The target was a DUF3253 domain-containing protein from Alphaproteobacteria.

Target sequence: MSDEKKKTDDPIAIFILGELYGAENAVSPDALARAYYKPRAKKEDRPDAWRKYLPAVRQQALHLARTGRINIIRKGEVADPNAPIKGLFKLVIA

Starting nanobody sequence: EVQLLESGGGEVQPGGSLRLSCAASGFTFDSYAMSWYRQAPGKQREWVSTISVLGNTNYAESVKGRFTISRDNAKNTLYLQMSSLRAEDTAVYYCAKGNWRIYHIWDSEAGYLYWGQGTLVTVKP

Predicted complex (target, then binder):
Amino acid sequence: MSDEKKKTDDPIAIFILGELYGAENAVSPDALARAYYKPRAKKEDRPDAWRKYLPAVRQQALHLARTGRINIIRKGEVADPNAPIKGLFKLVIA
Amino acid sequence: EVQLLESGGGEVQPGGSLRLSCAASGFTFDSYAMSWYRQAPGKQREWVSTISVLGNTNYAESVKGRFTISRDNAKNTLYLQMSSLRAEDTAVYYCAKGNWRIYHIWDSEAGYLYWGQGTLVTVKP
Repeated sequence: MSDEKKKTDDPIAIFILGELYGAENAVSPDALARAYYKPRAKKEDRPDAWRKYLPAVRQQALHLARTGRINIIRKGEVADPNAPIKGLFKLVIA
Repeated sequence: EVQLLESGGGEVQPGGSLRLSCAASGFTFDSYAMSWYRQAPGKQREWVSTISVLGNTNYAESVKGRFTISRDNAKNTLYLQMSSLRAEDTAVYYCAKGNWRIYHIWDSEAGYLYWGQGTLVTVKP
């Protein structure tokens, strides 16, 4: 991948931002992974194949939160994106 | 092949209402964000509204509160309900697959937006 491509947002980050913009409620990483997977699904895929995108969705969400583009919500509160984040969380536009 | 067919345009008086439709085919409709754009005579094409895959809606400031985007995934159809129409809303309205303005940087294979042919909305002065 060229250095010029490294200066653009990852396709999954762009997808996250597009889905969060205008959302009334916080969105879970699971919902985002399922939505990202759906147009990429293959007929032979297992029912849980969408999970292969969860690590990337979580990684990109963390990156977006650290750069101030989104907030990570845990237990109803904005989480510190520079601290370890464990357990369930949801995402909102910043 | 992606096909987008807009309809529902016409002439209306100021303050009137119209409902635009866009029949989509050639792709898995419910898996993509869908947008409306418009182009007035002599102006650049401008974004109007987007509905996301998860159903979240967003609007240009000039149309907030007057226009409502919706989709019927069972009918592969995108809608734009327009109300309180003004002369400045006169334009050709285009249906677009995905929000290419957000995604075009990373999607080098597509390289462009998929557009319909447009439907003309004329709001009389």

All structures and outcomes described here were computed rather than measured, so real binding may differ.

## Step 1: Val53Ile

We began with Val53Ile in the binder's CDR2, numbering sequentially along each chain, and predicted affinity fell. Val53 had rested against Glu19, on a target helix, and hydrogen-bonded to it through its own backbone. Isoleucine adds only one carbon, yet the variant had no reliable pose, so space there may have been tight. The starting sequence remained the working design.

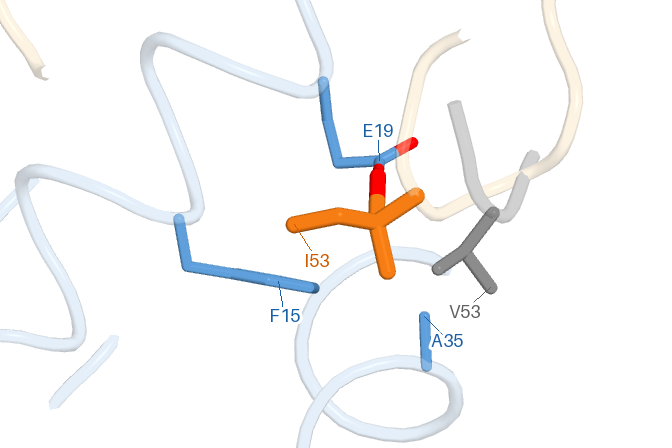
Val53Ile is shown with the old side chain in gray, the new one in orange, and target Phe15, Glu19 and Ala35 in blue. Each close-up shows one of several predicted models, with close polar atoms joined by dashes; the text goes by what most predictions agree on, which may be fewer bonds.

## Step 2: Asn58His

Asn58His, further along CDR2, scored below the working design. The asparagine had leaned on Tyr21 in a target loop. With histidine the binder could not be placed with confidence, so we had no new contacts to explain the drop.

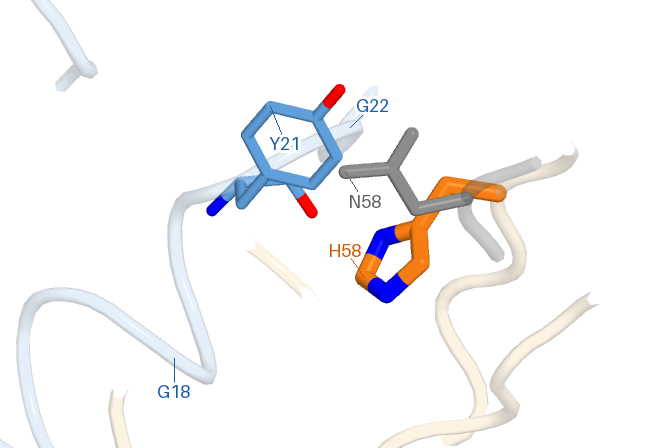
Asn58His appears beside target Gly18, Tyr21 and Gly22.

## Step 3: Leu54Tyr

With Leu54Tyr in CDR2, predicted affinity fell steeply. Leu54 had packed against target Glu19 and Ala35, with its backbone hydrogen-bonded to Glu19. No dependable pose emerged for tyrosine, whose long, rigid ring was probably too much for this helical surface.

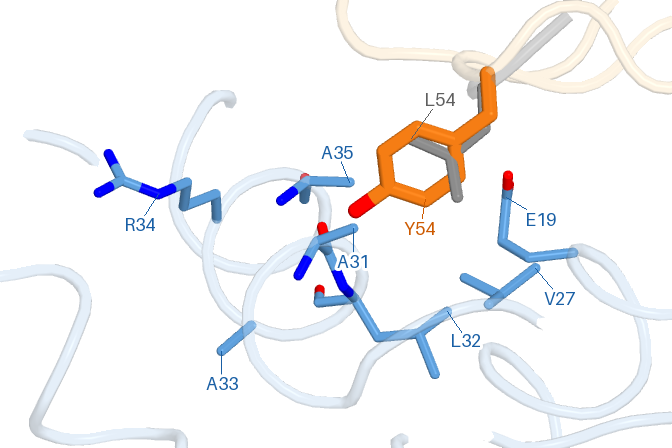
Leu54Tyr is laid onto the earlier design's pose, near target Glu19, Val27, Ala31, Leu32 and Ala35.

## Step 4: Ser52His

Next came Ser52His in CDR2, which was expected to be a weaker binder. Serine had sat against target Glu19 and made a hydrogen bond to it, whereas the histidine variant's placement was uncertain. A small hydroxyl can approach a carboxylate where an imidazole ring may simply not fit.

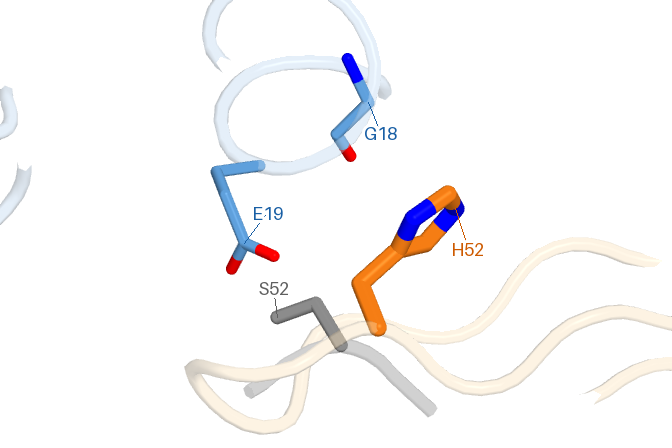
Ser52His is drawn with target Gly18 and Glu19.

## Step 5: Ser31Met and Ile102Leu

Ser31Met in CDR1 came together with Ile102Leu in CDR3, and predicted affinity was much lower. Ser31 had contacted target Pro39, while Ile102 had only grazed target Ile14. The pair left no trustworthy pose. Methionine may have crowded the proline, but we could not separate the two substitutions.

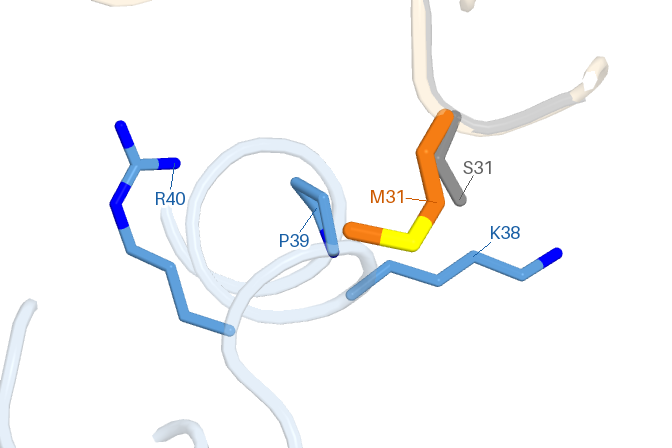
Ser31Met is overlaid on the earlier design's pose, beside target Lys38, Pro39 and Arg40.

## Step 6: Val53Tyr

Back in CDR2, Val53Tyr scored far below the working design. Valine's contacts with target Glu19 gave way to an uncertain pose. Recall that isoleucine had already hurt here: the larger tyrosine hurt more, which suggested a limit on side-chain size.

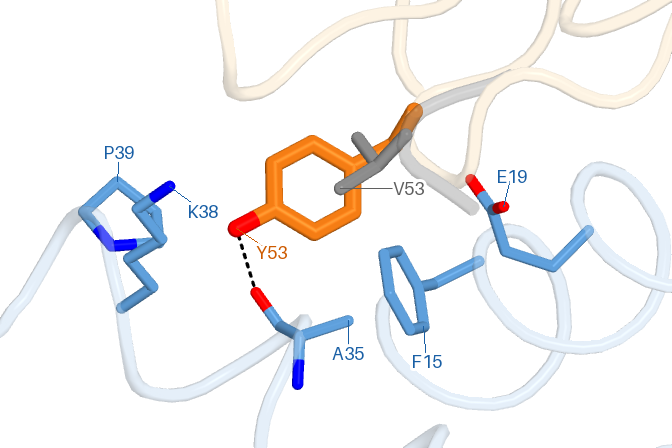
Val53Tyr is shown among target Phe15, Glu19, Ala35, Lys38 and Pro39.

## Step 7: Asp30Leu

Asp30Leu in CDR1 decreased predicted affinity sharply. Asp30 had lain against target Lys38 and formed a salt bridge with it. Leucine is similar in shape but has no charge to offer a lysine, and losing that attraction plausibly explained why no convincing pose remained.

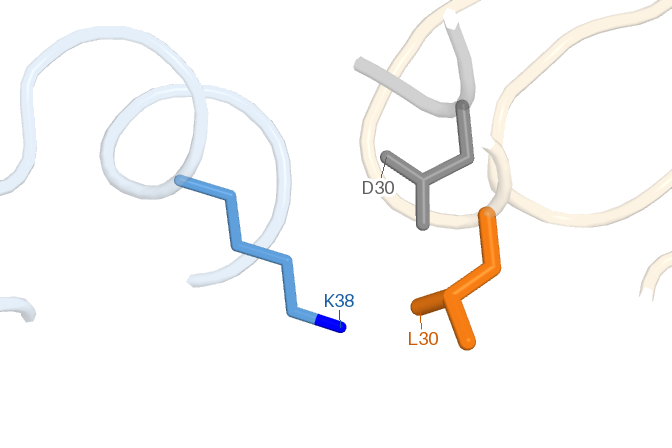
Asp30Leu is drawn next to target Lys38.

## Step 8: Asn58Lys

With Asn58Lys in CDR2, predicted affinity was lower. Asparagine had contacted target Tyr21, but the lysine variant could not be positioned reliably. A long, charged side chain may have suited that loop poorly, although no contacts were available to confirm it.

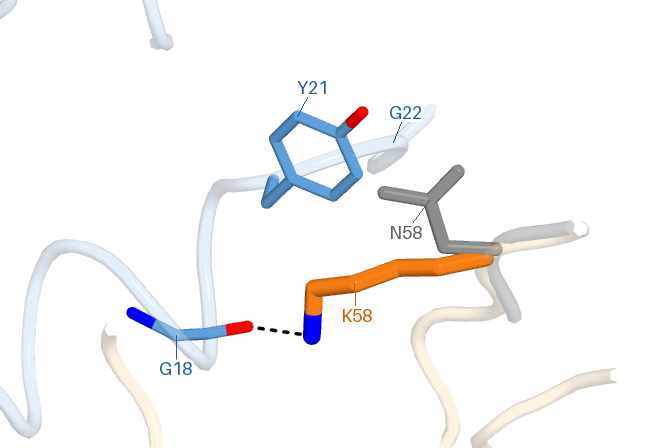
Asn58Lys appears with target Gly18, Tyr21 and Gly22.

## Step 9: Asn56Gly

Then came Asn56Gly in CDR2, and predicted affinity rose. Asn56 had hydrogen-bonded to the backbone of target Glu19 and rested on Ala23, while glycine merely brushed Gly22 and Ala23. Elsewhere, though, binder Ser31 gained contact with target Lys38, and binder Leu54 with target Ala31. Glycine's small size and backbone freedom may have let the binder settle more closely. Gly56 entered the working design.

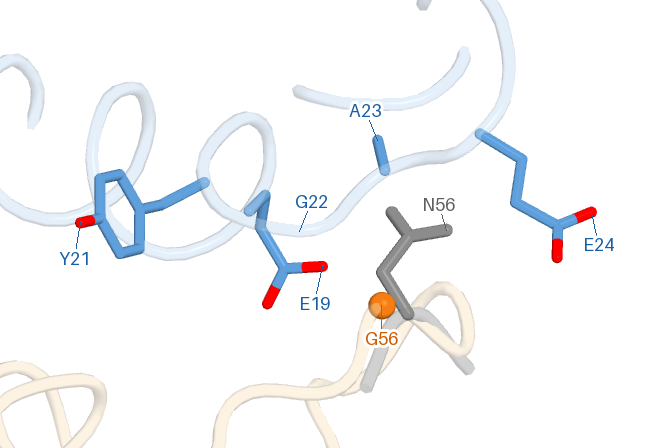
Asn56Gly is shown near target Glu19, Tyr21, Gly22, Ala23 and Glu24.

## Step 10: Leu54Ile and Arg101Asn

Leu54Ile in CDR2, combined with Arg101Asn in CDR3, was expected to be a much weaker binder. Leu54 had been touching target Glu19, Ala31 and Ala35, with a backbone hydrogen bond to Glu19, whereas Arg101 had scarcely reached target Ile14. The variant had no reliable pose. Isoleucine branches nearer the backbone and might have disturbed that fit, but Arg101Asn could also have contributed.

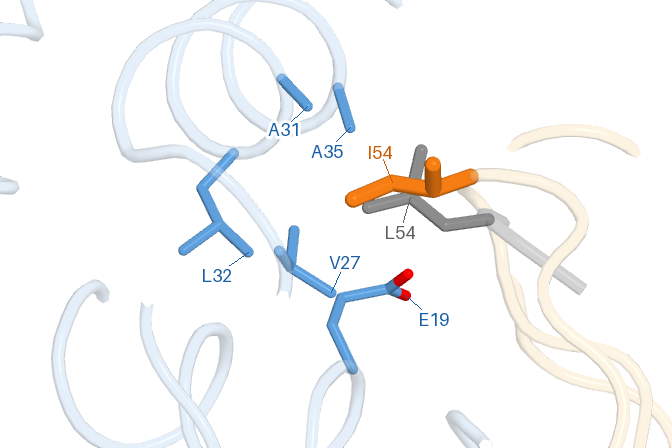
Leu54Ile is drawn among target Glu19, Val27, Ala31, Leu32 and Ala35.

## Step 11: Leu113Asp

Leu113Asp, late in CDR3, increased predicted affinity. Neither residue kept up any contact with the target, and binder Tyr103 even lost a hydrogen bond to target Glu19. The contacts therefore did not explain the gain, though an indirect effect on the loop was possible. Asp113 joined Gly56 in the working design.

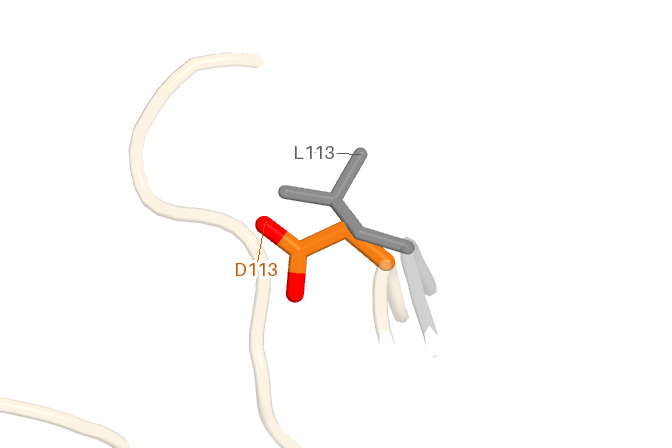
Leu113Asp is shown with no target residue close enough to draw.

## Step 12: Asn58Asp

Asn58Asp in CDR2 scored below the working design. By now Asn58 both rested on target Tyr21 and hydrogen-bonded to its backbone. Aspartate kept the packing but lost the bond, perhaps because it lacks the amide's hydrogen donor. Binder Tyr103 also came away from target Phe15.

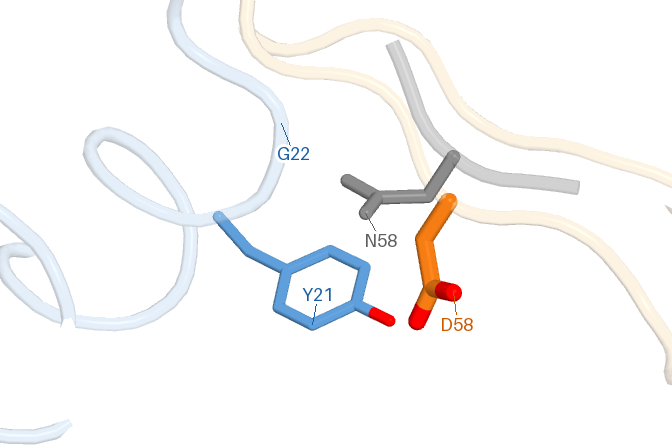
Asn58Asp appears beside target Tyr21 and Gly22.

## Step 13: Asn58His and Ile105Gln

When Asn58His was paired with Ile105Gln in CDR3, predicted affinity fell a long way. Histidine preserved asparagine's contacts with target Tyr21 and added a hydrogen bond to the backbone of target Gly18. Gln105 lost isoleucine's faint touch on target Ile14. Those modest changes hardly accounted for so large a drop, and the extra hydrogen bond was no guarantee of improvement.

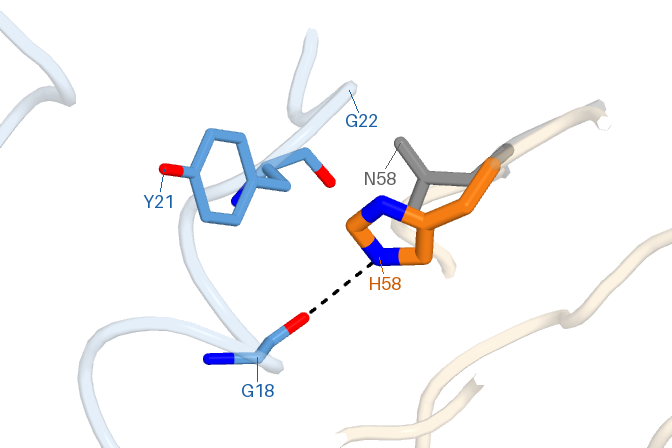
Asn58His is drawn with target Gly18, Tyr21 and Gly22.

## Step 14: Ser31Asp

Ser31Asp in CDR1 left predicted affinity about the same. Serine had contacted target Lys38 and Pro39; aspartate kept only Lys38, and binder Asp30 lost its salt bridge to that lysine. A second negative charge apparently offered no net benefit, and the working design kept Ser31.

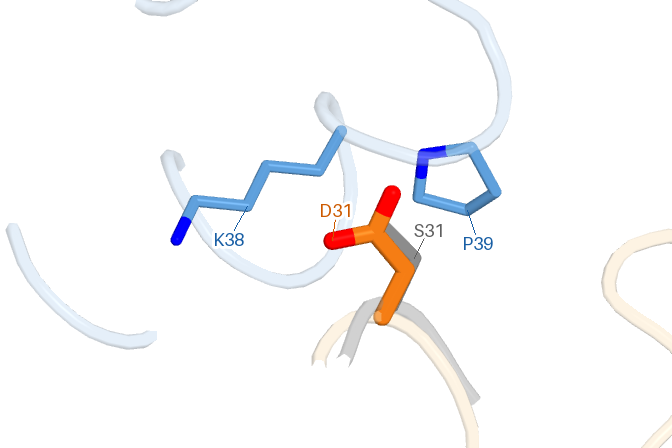
Ser31Asp is shown next to target Lys38 and Pro39.

## Step 15: Asn58His

Asn58His alone, now alongside Gly56 and Asp113, scored far below the working design. Histidine lay against target Gly18 and Tyr21, and the hydrogen bond moved from the backbone of Tyr21 to that of Gly18. Meanwhile, binder Val53 lost its packing against target Glu19, and binder Tyr103 against target Phe15. Accommodating the ring may have disturbed the rest of the interface.

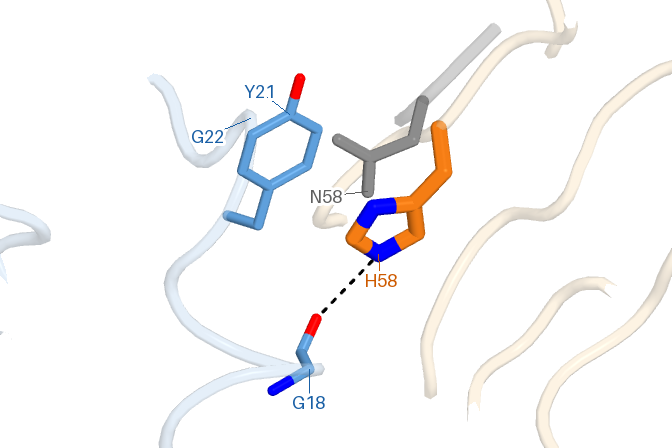
Asn58His appears near target Gly18, Tyr21 and Gly22.

## Step 16: Asn58His and His104Gly

When Asn58His was paired with His104Gly in CDR3, predicted affinity rose. His58 made the same contacts as in the previous step, and Gly104 gave up a marginal touch on target Ile14. Elsewhere, binder Leu54 reached target Leu32, binder Thr57 formed a backbone-to-backbone hydrogen bond with target Tyr21, and binder Tyr103 bonded to the backbone of target Glu19. In exchange, binder Ser31, Val53 and Trp106 lost their packing against target Pro39, Glu19 and Tyr21, respectively.

Notice that only His104Gly separated this variant from the previous one, so it made the difference when His58 was present, perhaps by letting CDR3 rearrange. We never saw Gly104 on its own. Both substitutions were carried forward.

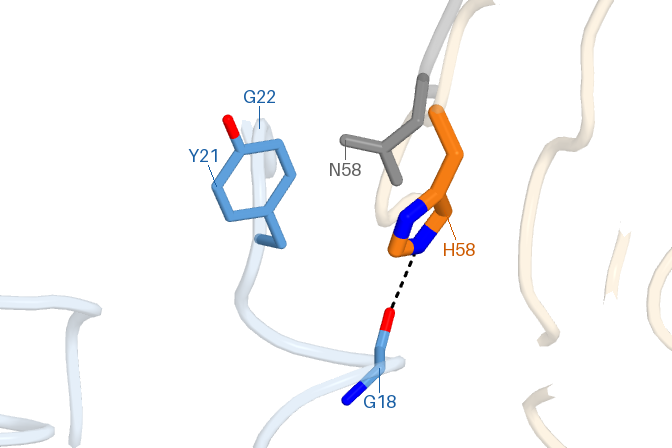
Asn58His is shown beside target Gly18, Tyr21 and Gly22.

## Step 17: Gly55Ser

With Gly55Ser in CDR2, predicted affinity was essentially unchanged. Glycine and serine alike only skimmed target Glu19, Gly22 and Ala23, so the hydroxyl seemed to be tolerated without adding anything. The working design kept Gly55.

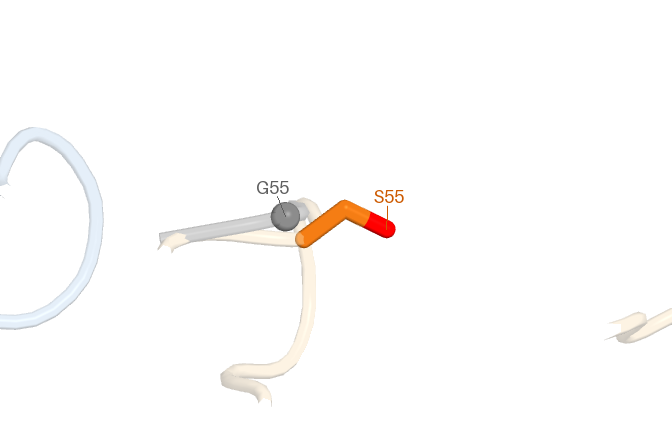
Gly55Ser is shown with no target residue near enough to be drawn.

## The overall best design and what the predictions favored

The best design was that of step 16, carrying Asn56Gly, Asn58His, His104Gly and Leu113Asp. Its predicted affinity was far higher than that of the starting nanobody, and its interface was modelled with confidence.

Final nanobody sequence: EVQLLESGGGEVQPGGSLRLSCAASGFTFDSYAMSWYRQAPGKQREWVSTISVLGGTHYAESVKGRFTISRDNAKNTLYLQMSSLRAEDTAVYYCAKGNWRIYGIWDSEAGYDYWGQGTLVTVKP

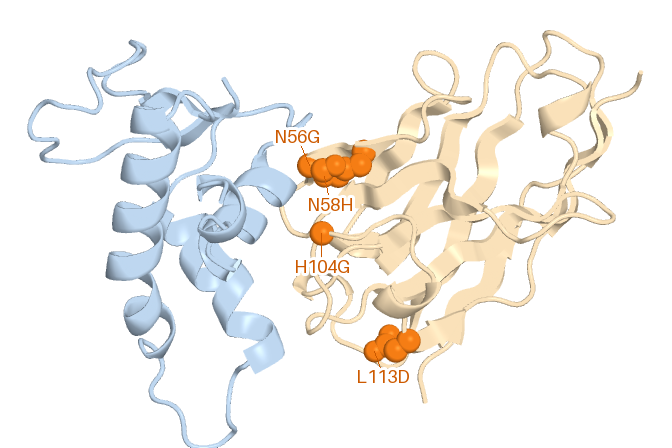
The whole final complex is shown with the target in pale blue, the binder in pale orange, and side chains that differ from the start as orange spheres.

So what did this target want from a binder? The predictions favored a close fit around target Glu19. Binder Ser52 hydrogen-bonded to it, as did the backbones of Val53, Leu54 and Gly56. From CDR3, Tyr103 bonded to it too, while lying against target Ile14, Phe15 and Gly18. The preferred CDR2 side chains were a small hydroxyl at 52, a compact hydrophobic group at 53, and leucine at 54 to cover target Ala31, Leu32 and Ala35, with glycine at 56.

To one side, the predictions favored a negative charge at binder position 30 for target Lys38. Nearby, the binder's aromatic Tyr32 and Trp100 met target Pro39, and Trp100 also met Arg40, although neither they nor Tyr103 were varied. To the other side, binder Thr57 and His58 engaged the target around Gly18 and Tyr21, with histidine favored only in the company of Gly104. Aspartate at binder position 113 helped for reasons the contacts did not reveal.

What the predictions argued against was extra bulk at binder positions 52 to 54, a hydrophobic replacement for Asp30, a charged lysine or aspartate at 58, and His58 without the accompanying glycine in CDR3.